A minibinder for an Immunity protein 63 domain: mutations tried in turn

The target is an Immunity protein 63 domain-containing protein from Listeria; the sequence shown may be only one domain of it.

Target sequence: MVILVKCIKSFGEQIKENEIYLVLEIYCNLENQSINYRIIDSDGYPALYREANFVIVSGKVDNMIFTRRGRSGIISHESIQDFYLNNNHVDGFWGLYFDKVSSELEDILQEVVIELANSENVEPPILQIKRD
Starting binder, 88 residues: DDVDSLELEIPLRSEDGNRPFVTLTITYDEDDDELTLRVVLSLVDDDGNIYSAEFEARIVEDDDGDSRVRINLDVTEDLFDELRRRAR

Computed backbone of the complex, before any changes:
């Protein structure tokens, strides 16, 4: 599952009004009543932004994985969810991605980004690689 | 009695001028500790009529703290043709 969003409200230099972003994940938090999109921002980081900063311009829902984590529902790519669930990591995919240097996690994310971008027929956004 | 919910409407890609969209509703029932995903596939035809099919999944957190549901919607022209056919 993938959607394209257009930014309607800038946030610093990380997301810019009228630019199109590829959404990798939709995070629905019922505890604080928020919807967040995980995108590759203009700095190349896979960060969460409030859904209210965007409008959805296109979507594909032909393979949707919905995962419950506490009071949150997460809609994401199978490779990200399978890594988290099958590997039984306490921190999940993103916990490990941001806290540890791992070429395995970076390669998984890069493959997901390319697949989703090709599905929407857009150029893949450039990921900022944390490898030293 | 009080139920928290969030809703998201996703316009789908269409090649034939109709307006397909999906409405996702995520609901948490604090009394039952139950998260519900409701998926409504909708189609708006050229005359503005709306035709819908609904799917629902209920998710209770297991002992490991994680639960998932795979919803494999094969959103194709065949599915939209079936929705249009049901509406006529």
């Amino acid at each position: 599952m993938v959607i394209l969003v257009k930014c309607i409200k800038s946030f610093g230099e990380q997301i810019k009004e009228n630019e199109i972003y590829l959404v990798l994940e939709i995070y629905c938090n019922l505890e604080n009543q928020s919807i967040n999109y995980r995108i590759i921002d203009s700095d190349g980081y896979p960060a969460l932004y409030r859904e209210a900063n965007f409008v959805i311009v296109s979507g594909k829902v032909d393979n949707m994985i919905f995962t419950r984590r506490g009071r949150s529902g997460i809609i994401s790519h199978e490779s990200i969810q399978d890594f988290y669930l099958n590997n039984n990591h306490v921190d999940g995919f993103w916990g490990l991605y941001f806290d540890k240097v791992s070429s395995e996690l970076e390669d998984i994310l890069q493959e997901v980004v390319i697949e989703l971008a090709n599905s929407e027929n857009v150029e893949p956004p450039i990921l900022q690689i944390k490898r030293d | 009695d009080d139920v928290d919910s969030l809703e998201l409407e996703i316009p789908l890609r269409s090649e034939d001028g109709n307006r397909p969209f999906v409405t996702l509703t995520i609901t948490y029932d604090e009394d039952d500790d139950e998260l519900t995903l409701r998926v409504v596939l909708s189609l708006v035809d050229d005359d503005g009529n709306i035709y819908s099919a609904e799917f629902e999944a209920r998710i209770v957190e297991d002992d490991d703290g994680d639960s998932r549901v795979r919803i494999n919607l094969d959103v194709t022209e065949d599915l939209f043709d079936e929705l249009r056919r049901r509406a006529r």

The structures and binding verdicts below were all computed by structure prediction; none was measured.

Trial 1. The starting design, the first current lead, was altered by E61Q/G65Y/R70L. In the binder's loops, Glu61 lay against target Arg68, and Gly65 only brushed it. On strand 5, binder Arg70 covered target Ile65 and formed a salt bridge with target Glu78. The binder's predicted grip on the target was thereby kept about as it was, so the starting design remained the lead. Gln61 nearly lost Arg68, Tyr65 reached target Tyr84, and Leu70 rested on target Asn63 and Ile65 without the salt bridge. New apolar contact may have offset the lost charge pair.

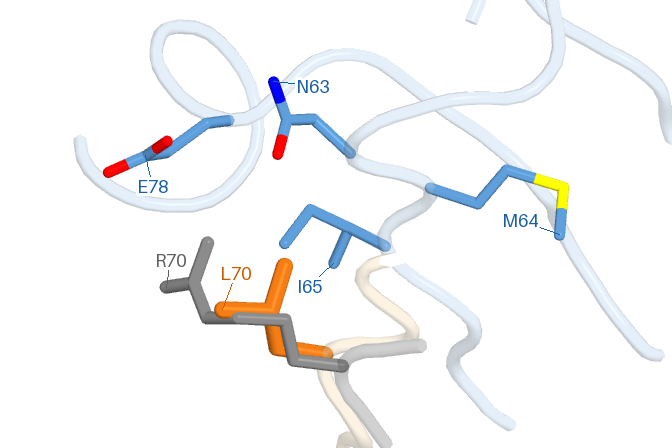
Mutation R70L near target Asn63, Met64, Ile65 and Glu78, with the old side chain gray, the new one orange and target residues blue. These views use one predicted model apiece and draw its polar contacts as dashes; the description keeps to bonds found in a majority of the models.

Trial 2. The next set was D4K/Y28L/I59F. Binder Asp4, on strand 1, scarcely met target Leu30 and Gln33. Tyr28, on strand 2, covered target Leu30 and Arg71. Ile59, on strand 4, covered target Phe66 and Arg68, with a backbone hydrogen bond to Arg68. Predicted binding with D4K/Y28L/I59F improved, and all three mutations were carried forward. Lys4 now lay along Leu30 and Gln33, and its side chain hydrogen-bonded to the backbone of target Glu31, despite the like charge of nearby Arg71. Leu28 and Phe59 kept their predecessors' contacts. The longer Lys4 side chain probably helped, but the three changes were not separated.

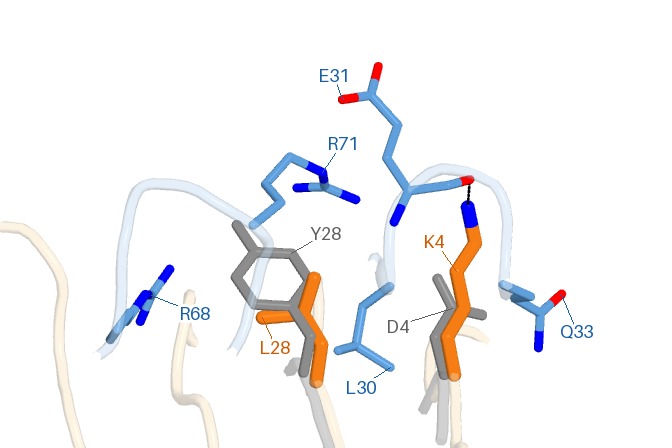
Mutations D4K and Y28L near target Leu30, Glu31, Gln33, Arg68 and Arg71.

Trial 3. The new lead received R13P/R68Q/L73K. Binder Arg13, in a loop, had a salt bridge with target Glu120 and a hydrogen bond to target Ser58. Arg68, on strand 5, covered target Ile65 and Leu85 and paired with target Asp82. Leu73, on helix 1, hardly met target Val61 and Asp62. The R13P/R68Q/L73K mutant was predicted to bind the target more avidly than the current lead, and replaced it. Pro13 made little contact, Gln68 kept Ile65 and hydrogen-bonded to target Thr67, and Lys73 settled on target Asp62 and Asn63, with a backbone hydrogen bond to Asn63. Lysine's positive charge plausibly suits acidic Asp62, though the credit is shared.

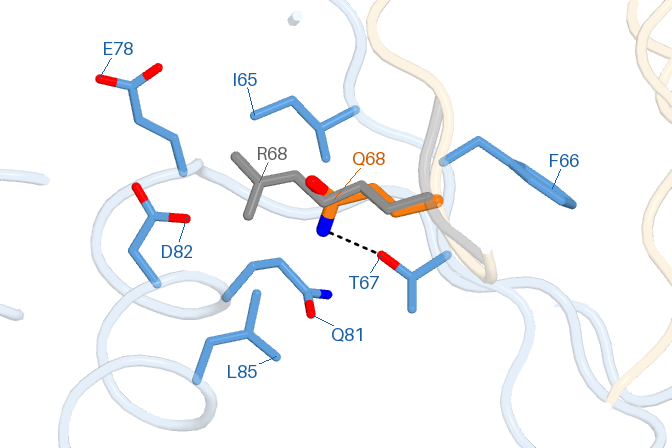
Mutation R68Q near target Ile65, Phe66, Thr67, Glu78, Gln81, Asp82 and Leu85.

Trial 4. The mutations were E9D/L12I/E34M. Binder Glu9, on strand 1, grazed target Ile56; Leu12, in a loop, sat on target Gly59 and Lys60; Glu34, on strand 3, grazed target Arg68. Relative to the current lead, E9D/L12I/E34M made the binder a roughly equivalent one by prediction, and it was not adopted. Asp9 and Met34 stayed marginal. Ile12 touched Gly59, Lys60 and Val61 only lightly, while binder Ile10 gained target Val61. Leucine and isoleucine are alike in size and polarity, which may explain the tolerance at position 12.

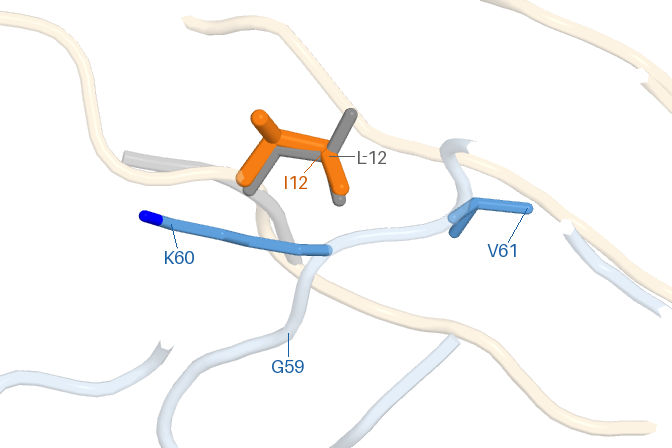
Mutation L12I near target Gly59, Lys60 and Val61.

Trial 5. The lead was given L12E/L28H/V39Y. Binder Leu12 covered target Gly59 and Lys60, Leu28 covered target Leu30 and Arg71, and Val39, on strand 3, hardly met target Met64. The L12E/L28H/V39Y form was predicted to grip the target far less tightly, and was dropped. Glu12 lost steady contact. His28 kept both of its neighbors, and Tyr39 gained target Val61 and Met64. Binder Lys4 lost its hydrogen bond to the Glu31 backbone. More polar side chains at 12 and 28 probably fit this surface poorly, but the contacts do not divide the blame.

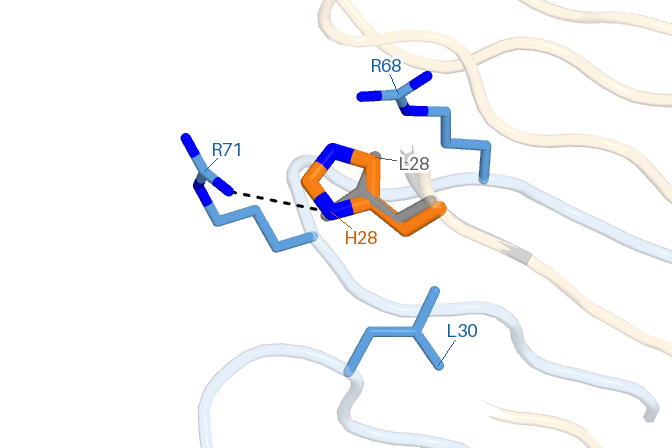
Mutation L28H near target Leu30, Arg68 and Arg71.

Trial 6. Here the set was K4L/L8M/K73L. Binder Lys4 held target Leu30, Gln33 and the Glu31 backbone; Leu8, on strand 1, covered target Ile26, Tyr37 and Ile56; Lys73 sat on target Asp62 and Asn63. Against the current lead, K4L/L8M/K73L was likely to lose on binding, so the lead stood. The binder moved on the target. Leu4 spread over target Cys28, Asn29, Leu30, Gln33 and Ile35, but binder Leu6 gave up Cys28, Leu30 and Gln33. Met8 lost Tyr37, and Leu73 made only slight contact with target Met64. Losing lysine's charge near Asp62 may have contributed.

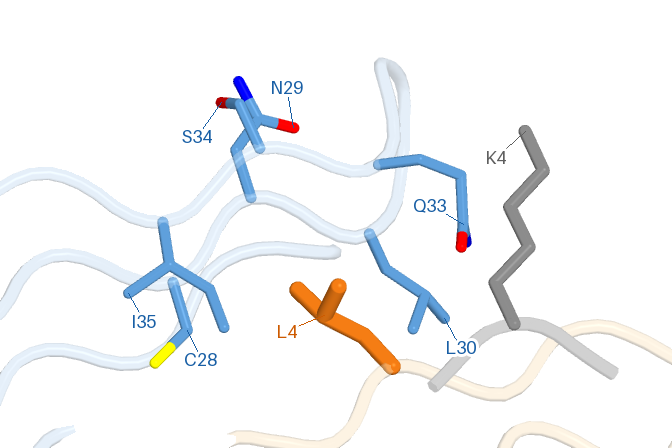
Mutation K4L near target Cys28, Asn29, Leu30, Gln33, Ser34 and Ile35, with the old binder laid onto the new pose.

Trial 7. The lead was altered by P13L/R70K/I71K. Binder Pro13 only skimmed target Gly59. Arg70 covered target Ile65 and paired with target Glu78. Ile71, also on strand 5, covered target Met64 and shared a backbone hydrogen bond with it. The binder's predicted grip was thereby loosened greatly, and none of the three was kept. The binder changed position: Leu13 had no steady contact, Lys70 lost the Glu78 salt bridge, and Lys71 leaned on Ile65 instead of Met64. A charged residue at 71 is probably a poor substitute for an apolar one.

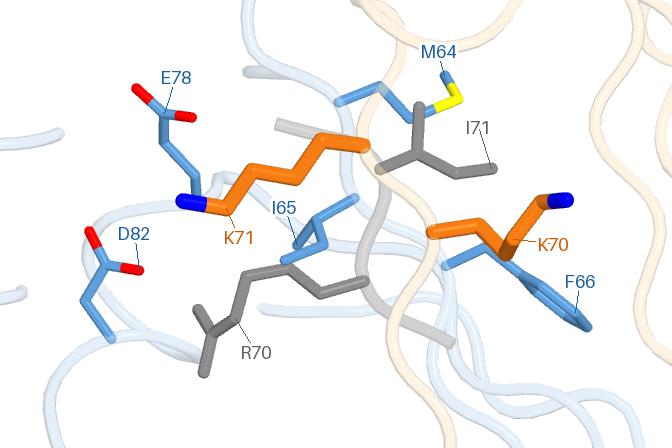
Mutations R70K and I71K near target Met64, Ile65, Phe66, Glu78 and Asp82, with the old binder laid onto the new pose.

Trial 8. The trio was K4E/L35R/Q68F. Binder Lys4 held target Leu30, Gln33 and the Glu31 backbone; Leu35, on strand 3, covered target Phe66 and Arg68; Gln68 met target Ile65 and Thr67. Predicted binding with K4E/L35R/Q68F worsened sharply, and the lead was unchanged. Glu4 kept only faint contacts. Arg35 lost Phe66 and lay on Arg68, with a side-chain hydrogen bond to the backbone of target Gly70. Phe68 covered Ile65 and Thr67. Like charges at Arg35 and target Arg68 probably hurt, alongside any effect of the other two changes.

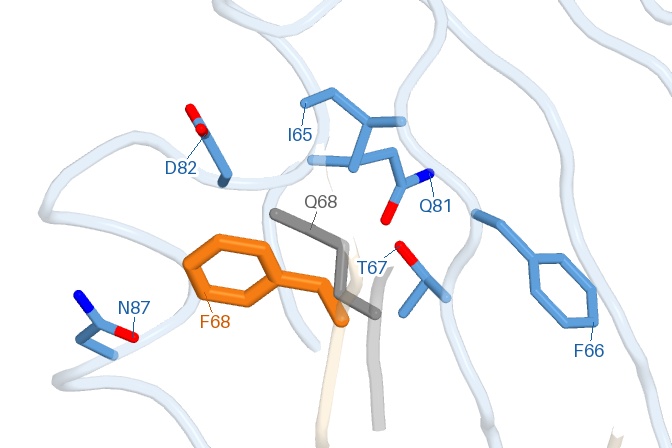
Mutation Q68F near target Ile65, Phe66, Thr67, Gln81, Asp82 and Asn87.

Trial 9. The mutations were L35E/V69M/I71V. Binder Leu35 covered target Phe66 and Arg68, Val69, on strand 5, shared a backbone hydrogen bond with Phe66, and Ile71 covered target Met64. The L35E/V69M/I71V mutant was predicted to bind the target far less avidly than the current lead, which stayed in place. In a displaced pose, Glu35 formed salt bridges with target Arg68 and Arg71, Met69 covered Phe66 without the backbone bond, and Val71 had no steady contact. The new charge pairs apparently did not repay the lost apolar contacts.

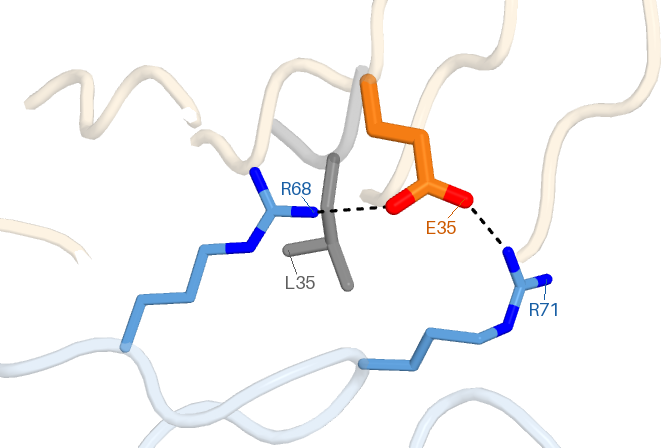
Mutation L35E near target Arg68 and Arg71, with the old binder laid onto the new pose.

Trial 10. Next came L6F/Q68I/R70I. Binder Leu6, on strand 1, covered target Cys28, Leu30, Gln33, Ser34 and Ile35. Gln68 met target Ile65 and Thr67, and Arg70 met Ile65 and Glu78. Relative to the current lead, L6F/Q68I/R70I made the binder a poorer one by prediction, and it was set aside. Phe6 kept Cys28 and Ile35 and added target Glu51, but lost the rest. Ile68 moved to target Phe66, and Ile70 to Met64 and Phe66. The bulkier ring at 6 may fit less well, though strand 5 changed partners too.

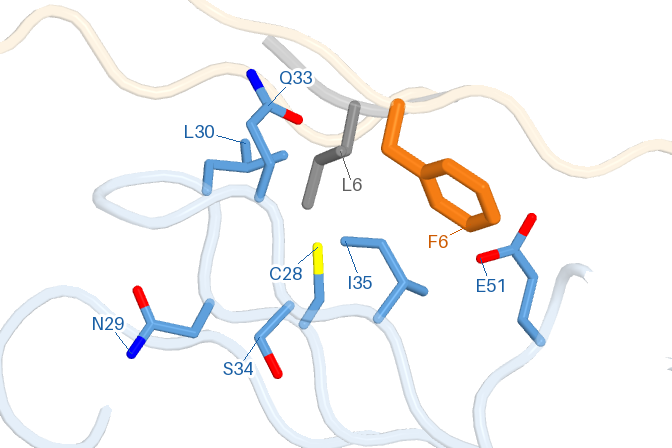
Mutation L6F near target Cys28, Asn29, Leu30, Gln33, Ser34, Ile35 and Glu51.

Trial 11. The lead received E34K/F59V/S67H. Binder Glu34 grazed target Arg68. Phe59 covered target Phe66 and Arg68, with its backbone bonded to Arg68, and Ser67, in a loop, shared a backbone hydrogen bond with Arg68. The E34K/F59V/S67H form was predicted to grip the target about as tightly, and did not displace the lead. Lys34 stayed marginal, while Val59 and His67 kept their predecessors' contacts. Position 59 seems to need an apolar side chain more than a large one.

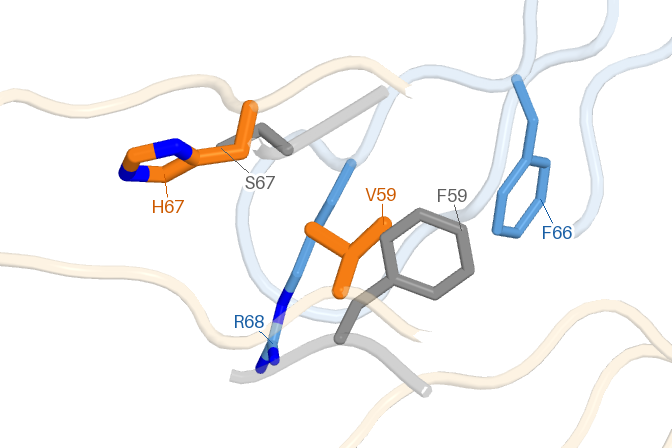
Mutations F59V and S67H near target Phe66 and Arg68.

Trial 12. The set was K4Y/I10Q/L37D. Binder Lys4 held target Leu30, Gln33 and the Glu31 backbone; Ile10, on strand 1, covered target Met1, Ile3 and Ile56; Leu37, on strand 3, covered target Phe66. Against the current lead, K4Y/I10Q/L37D was likely to lose badly on binding, and the lead was retained. The prediction could not place this mutant reliably, so its contacts cannot be read. Polar Gln10 and charged Asp37 are probably ill suited to such apolar neighbors.

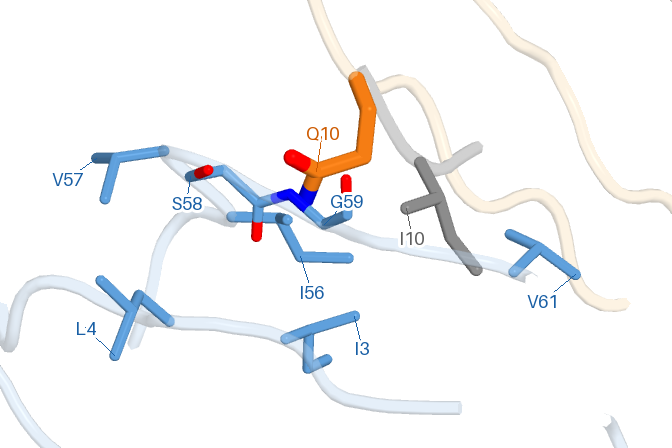
Mutation I10Q near target Ile3, Leu4, Ile56, Val57, Ser58, Gly59 and Val61, with the variant laid onto the earlier design's pose.

Trial 13. The lead was altered by L8V/L28Q/S67D. Binder Leu8 covered target Ile26, Tyr37 and Ile56, Leu28 covered target Leu30 and Arg71, and Ser67 shared a backbone hydrogen bond with target Arg68. The predicted grip was thereby loosened greatly, and the lead was kept. Val8 held Ile26 and Ile35 but lost Tyr37 and Ile56. Gln28 had only light contacts, and Asp67 kept its backbone bond. Salt bridges from binder Glu30 to Arg71 and Asp33 to Arg68 also vanished. Less apolar cover at 8 and 28 is a likely cause.

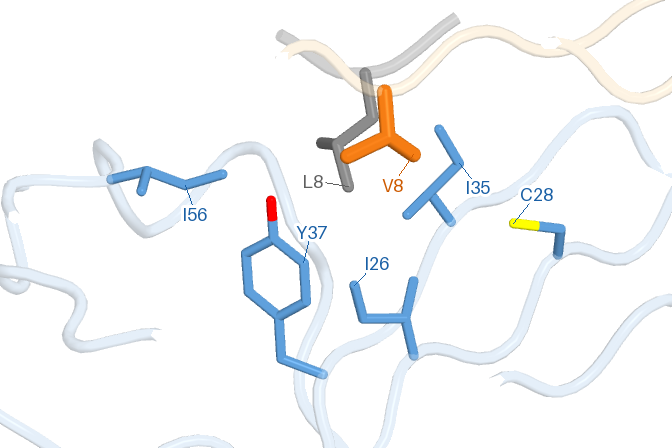
Mutation L8V near target Ile26, Cys28, Ile35, Tyr37 and Ile56.

Trial 14. The mutations were E7F/E34Q/V39I. Binder Glu7, on strand 1, grazed target Ile35; Glu34 grazed target Arg68; Val39 grazed target Met64. Predicted binding with E7F/E34Q/V39I held about level, and the lead was not replaced. Phe7 and Gln34 remained at the margin. Ile39 now covered Met64, but binder Leu24, on strand 2, stopped doing so. That exchange of one apolar contact for another may explain the small net effect.

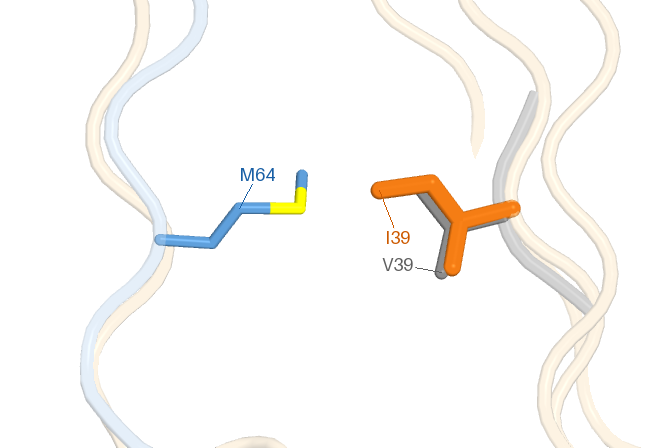
Mutation V39I near target Met64.

Trial 15. The set was P11H/L24A/L28W. Binder Pro11, on strand 1, covered target Ile56 and shared a backbone hydrogen bond with target Gly59. Leu24 covered target Met64, and Leu28 covered target Leu30 and Arg71. The P11H/L24A/L28W mutant was predicted to bind the target far less avidly than the current lead, and went no further. His11 made only weak contact, Ala24 made none that lasted, and Trp28 added target Glu31. Small Ala24 and polar His11 probably gave up useful apolar contact; Trp28's own part is unclear.

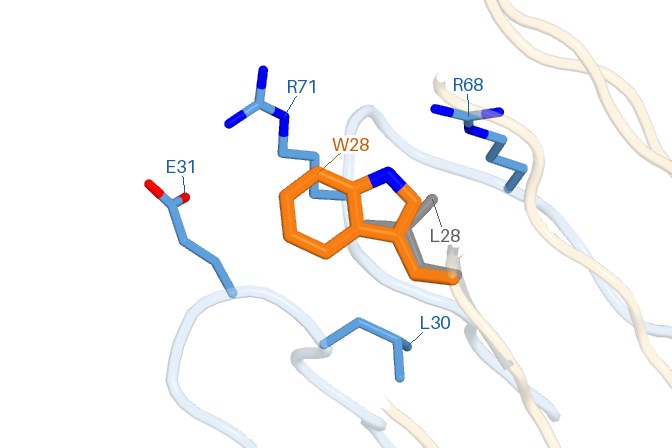
Mutation L28W near target Leu30, Glu31, Arg68 and Arg71.

Trial 16. The lead was given V22L/F59L/R88Q. Binder Val22, on strand 2, and Arg88, at the chain's end, had no steady target contact. Phe59 covered target Phe66 and Arg68. Relative to the current lead, V22L/F59L/R88Q made the binder a roughly equivalent one by prediction, and the lead stayed. Leu22 reached target Met1, Leu59 kept its contacts and added Thr67, and Gln88 remained idle. Binder Lys4 lost its hydrogen bond to the Glu31 backbone. Swapping one apolar residue for another at 59 again appeared tolerable.

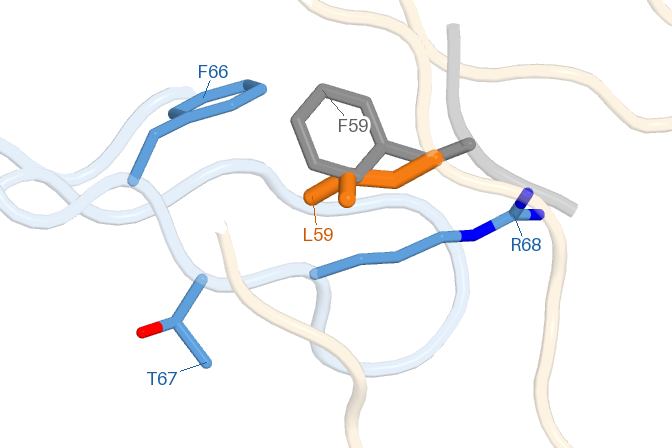
Mutation F59L near target Phe66, Thr67 and Arg68.

Trial 17. Next was D33P/L37G/I71T. Binder Asp33, on strand 3, had a salt bridge and a backbone hydrogen bond to target Arg68. Leu37 covered target Phe66, and Ile71 covered target Met64. The D33P/L37G/I71T form was predicted to grip the target far less tightly, and the lead was untouched. No dependable placement emerged, so new contacts cannot be described. Losing Asp33's charge beside Arg68 and Leu37's side chain beside Phe66 would both be expected to cost binding.

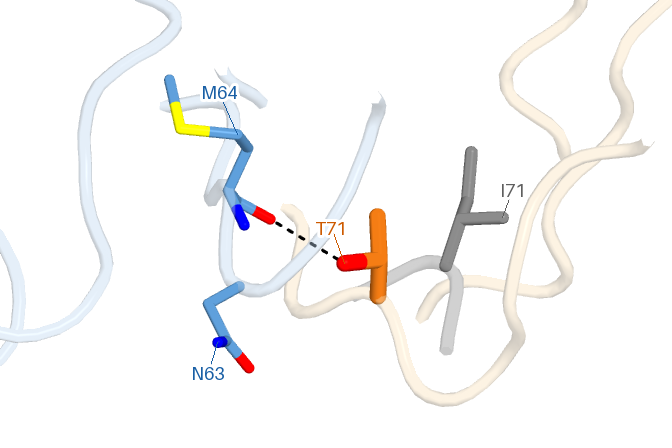
Mutation I71T near target Asn63 and Met64.

Trial 18. The mutations were L35E/V69Y/T76Y. Binder Leu35 covered target Phe66 and Arg68, Val69 shared a backbone hydrogen bond with Phe66, and Thr76, on helix 1, grazed target Val61. Against the current lead, L35E/V69Y/T76Y was likely to lose on binding, and it was rejected. Glu35 formed salt bridges with target Arg68 and Arg71, Tyr69 kept its backbone bond, and Tyr76 had no steady contact. Binder Lys4 lost Leu30. As before with L35E, the added charge pairs apparently did not make up for leucine's apolar contact.

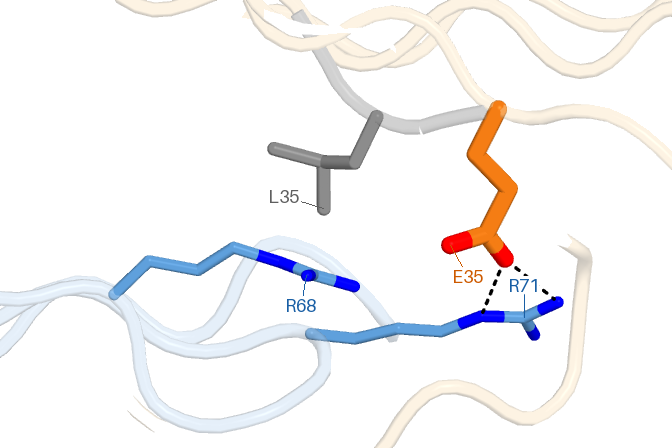
Mutation L35E near target Arg68 and Arg71, with the old binder laid onto the new pose.

The overall best was the lead set in trial 3, carrying D4K/R13P/Y28L/I59F/R68Q/L73K and predicted to bind better than the starting design.

Final binder: DDVKSLELEIPLPSEDGNRPFVTLTITLDEDDDELTLRVVLSLVDDDGNIYSAEFEARFVEDDDGDSQVRINKDVTEDLFDELRRRAR

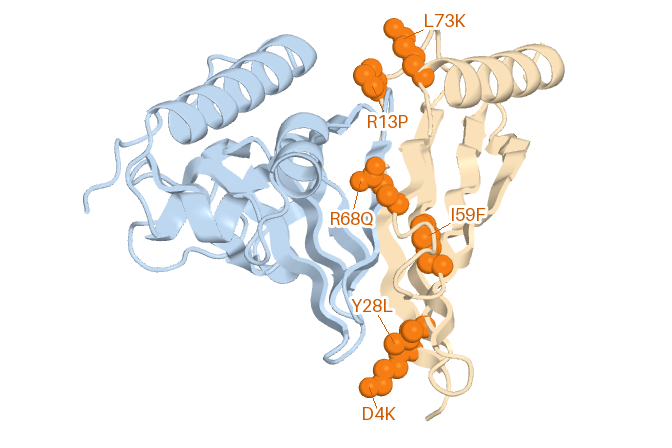
The whole final complex, target pale blue and binder pale orange, with side chains that differ from the start as orange spheres.

What the predictions favor for this target is an apolar core with charges at its edges. Binder positions 6, 8, 10 and 11 cover an apolar patch that includes target Ile26, Cys28, Ile35 and Ile56, and are best left as Leu, Leu, Ile and Pro. Leu35 and Leu37 serve target Phe66; every set that put a charge at either, or glycine at 37, fared worse. Ile71 also looks worth keeping, since Lys, Val and Thr all appeared in sets that lost heavily. Position 59 accepts Phe, Val or Leu, and position 12 Leu or Ile. Leu28 is the safest choice at its position.

Around that core, the predictions favor Lys4 near target Leu30, Gln33 and Glu31, Lys73 near Asp62, Gln68 near Thr67, and acidic Asp33 facing Arg68. Glu30 faces Arg71 but was never varied. Arg70 is less certain: leucine there was tolerated in the starting design, while Lys and Ile came only in losing sets. Position 34 seems free to vary. The things to avoid are charged or polar side chains in the apolar core, and positive charge at 35 beside Arg68. Because mutations were tried in threes, these single-position lessons remain provisional.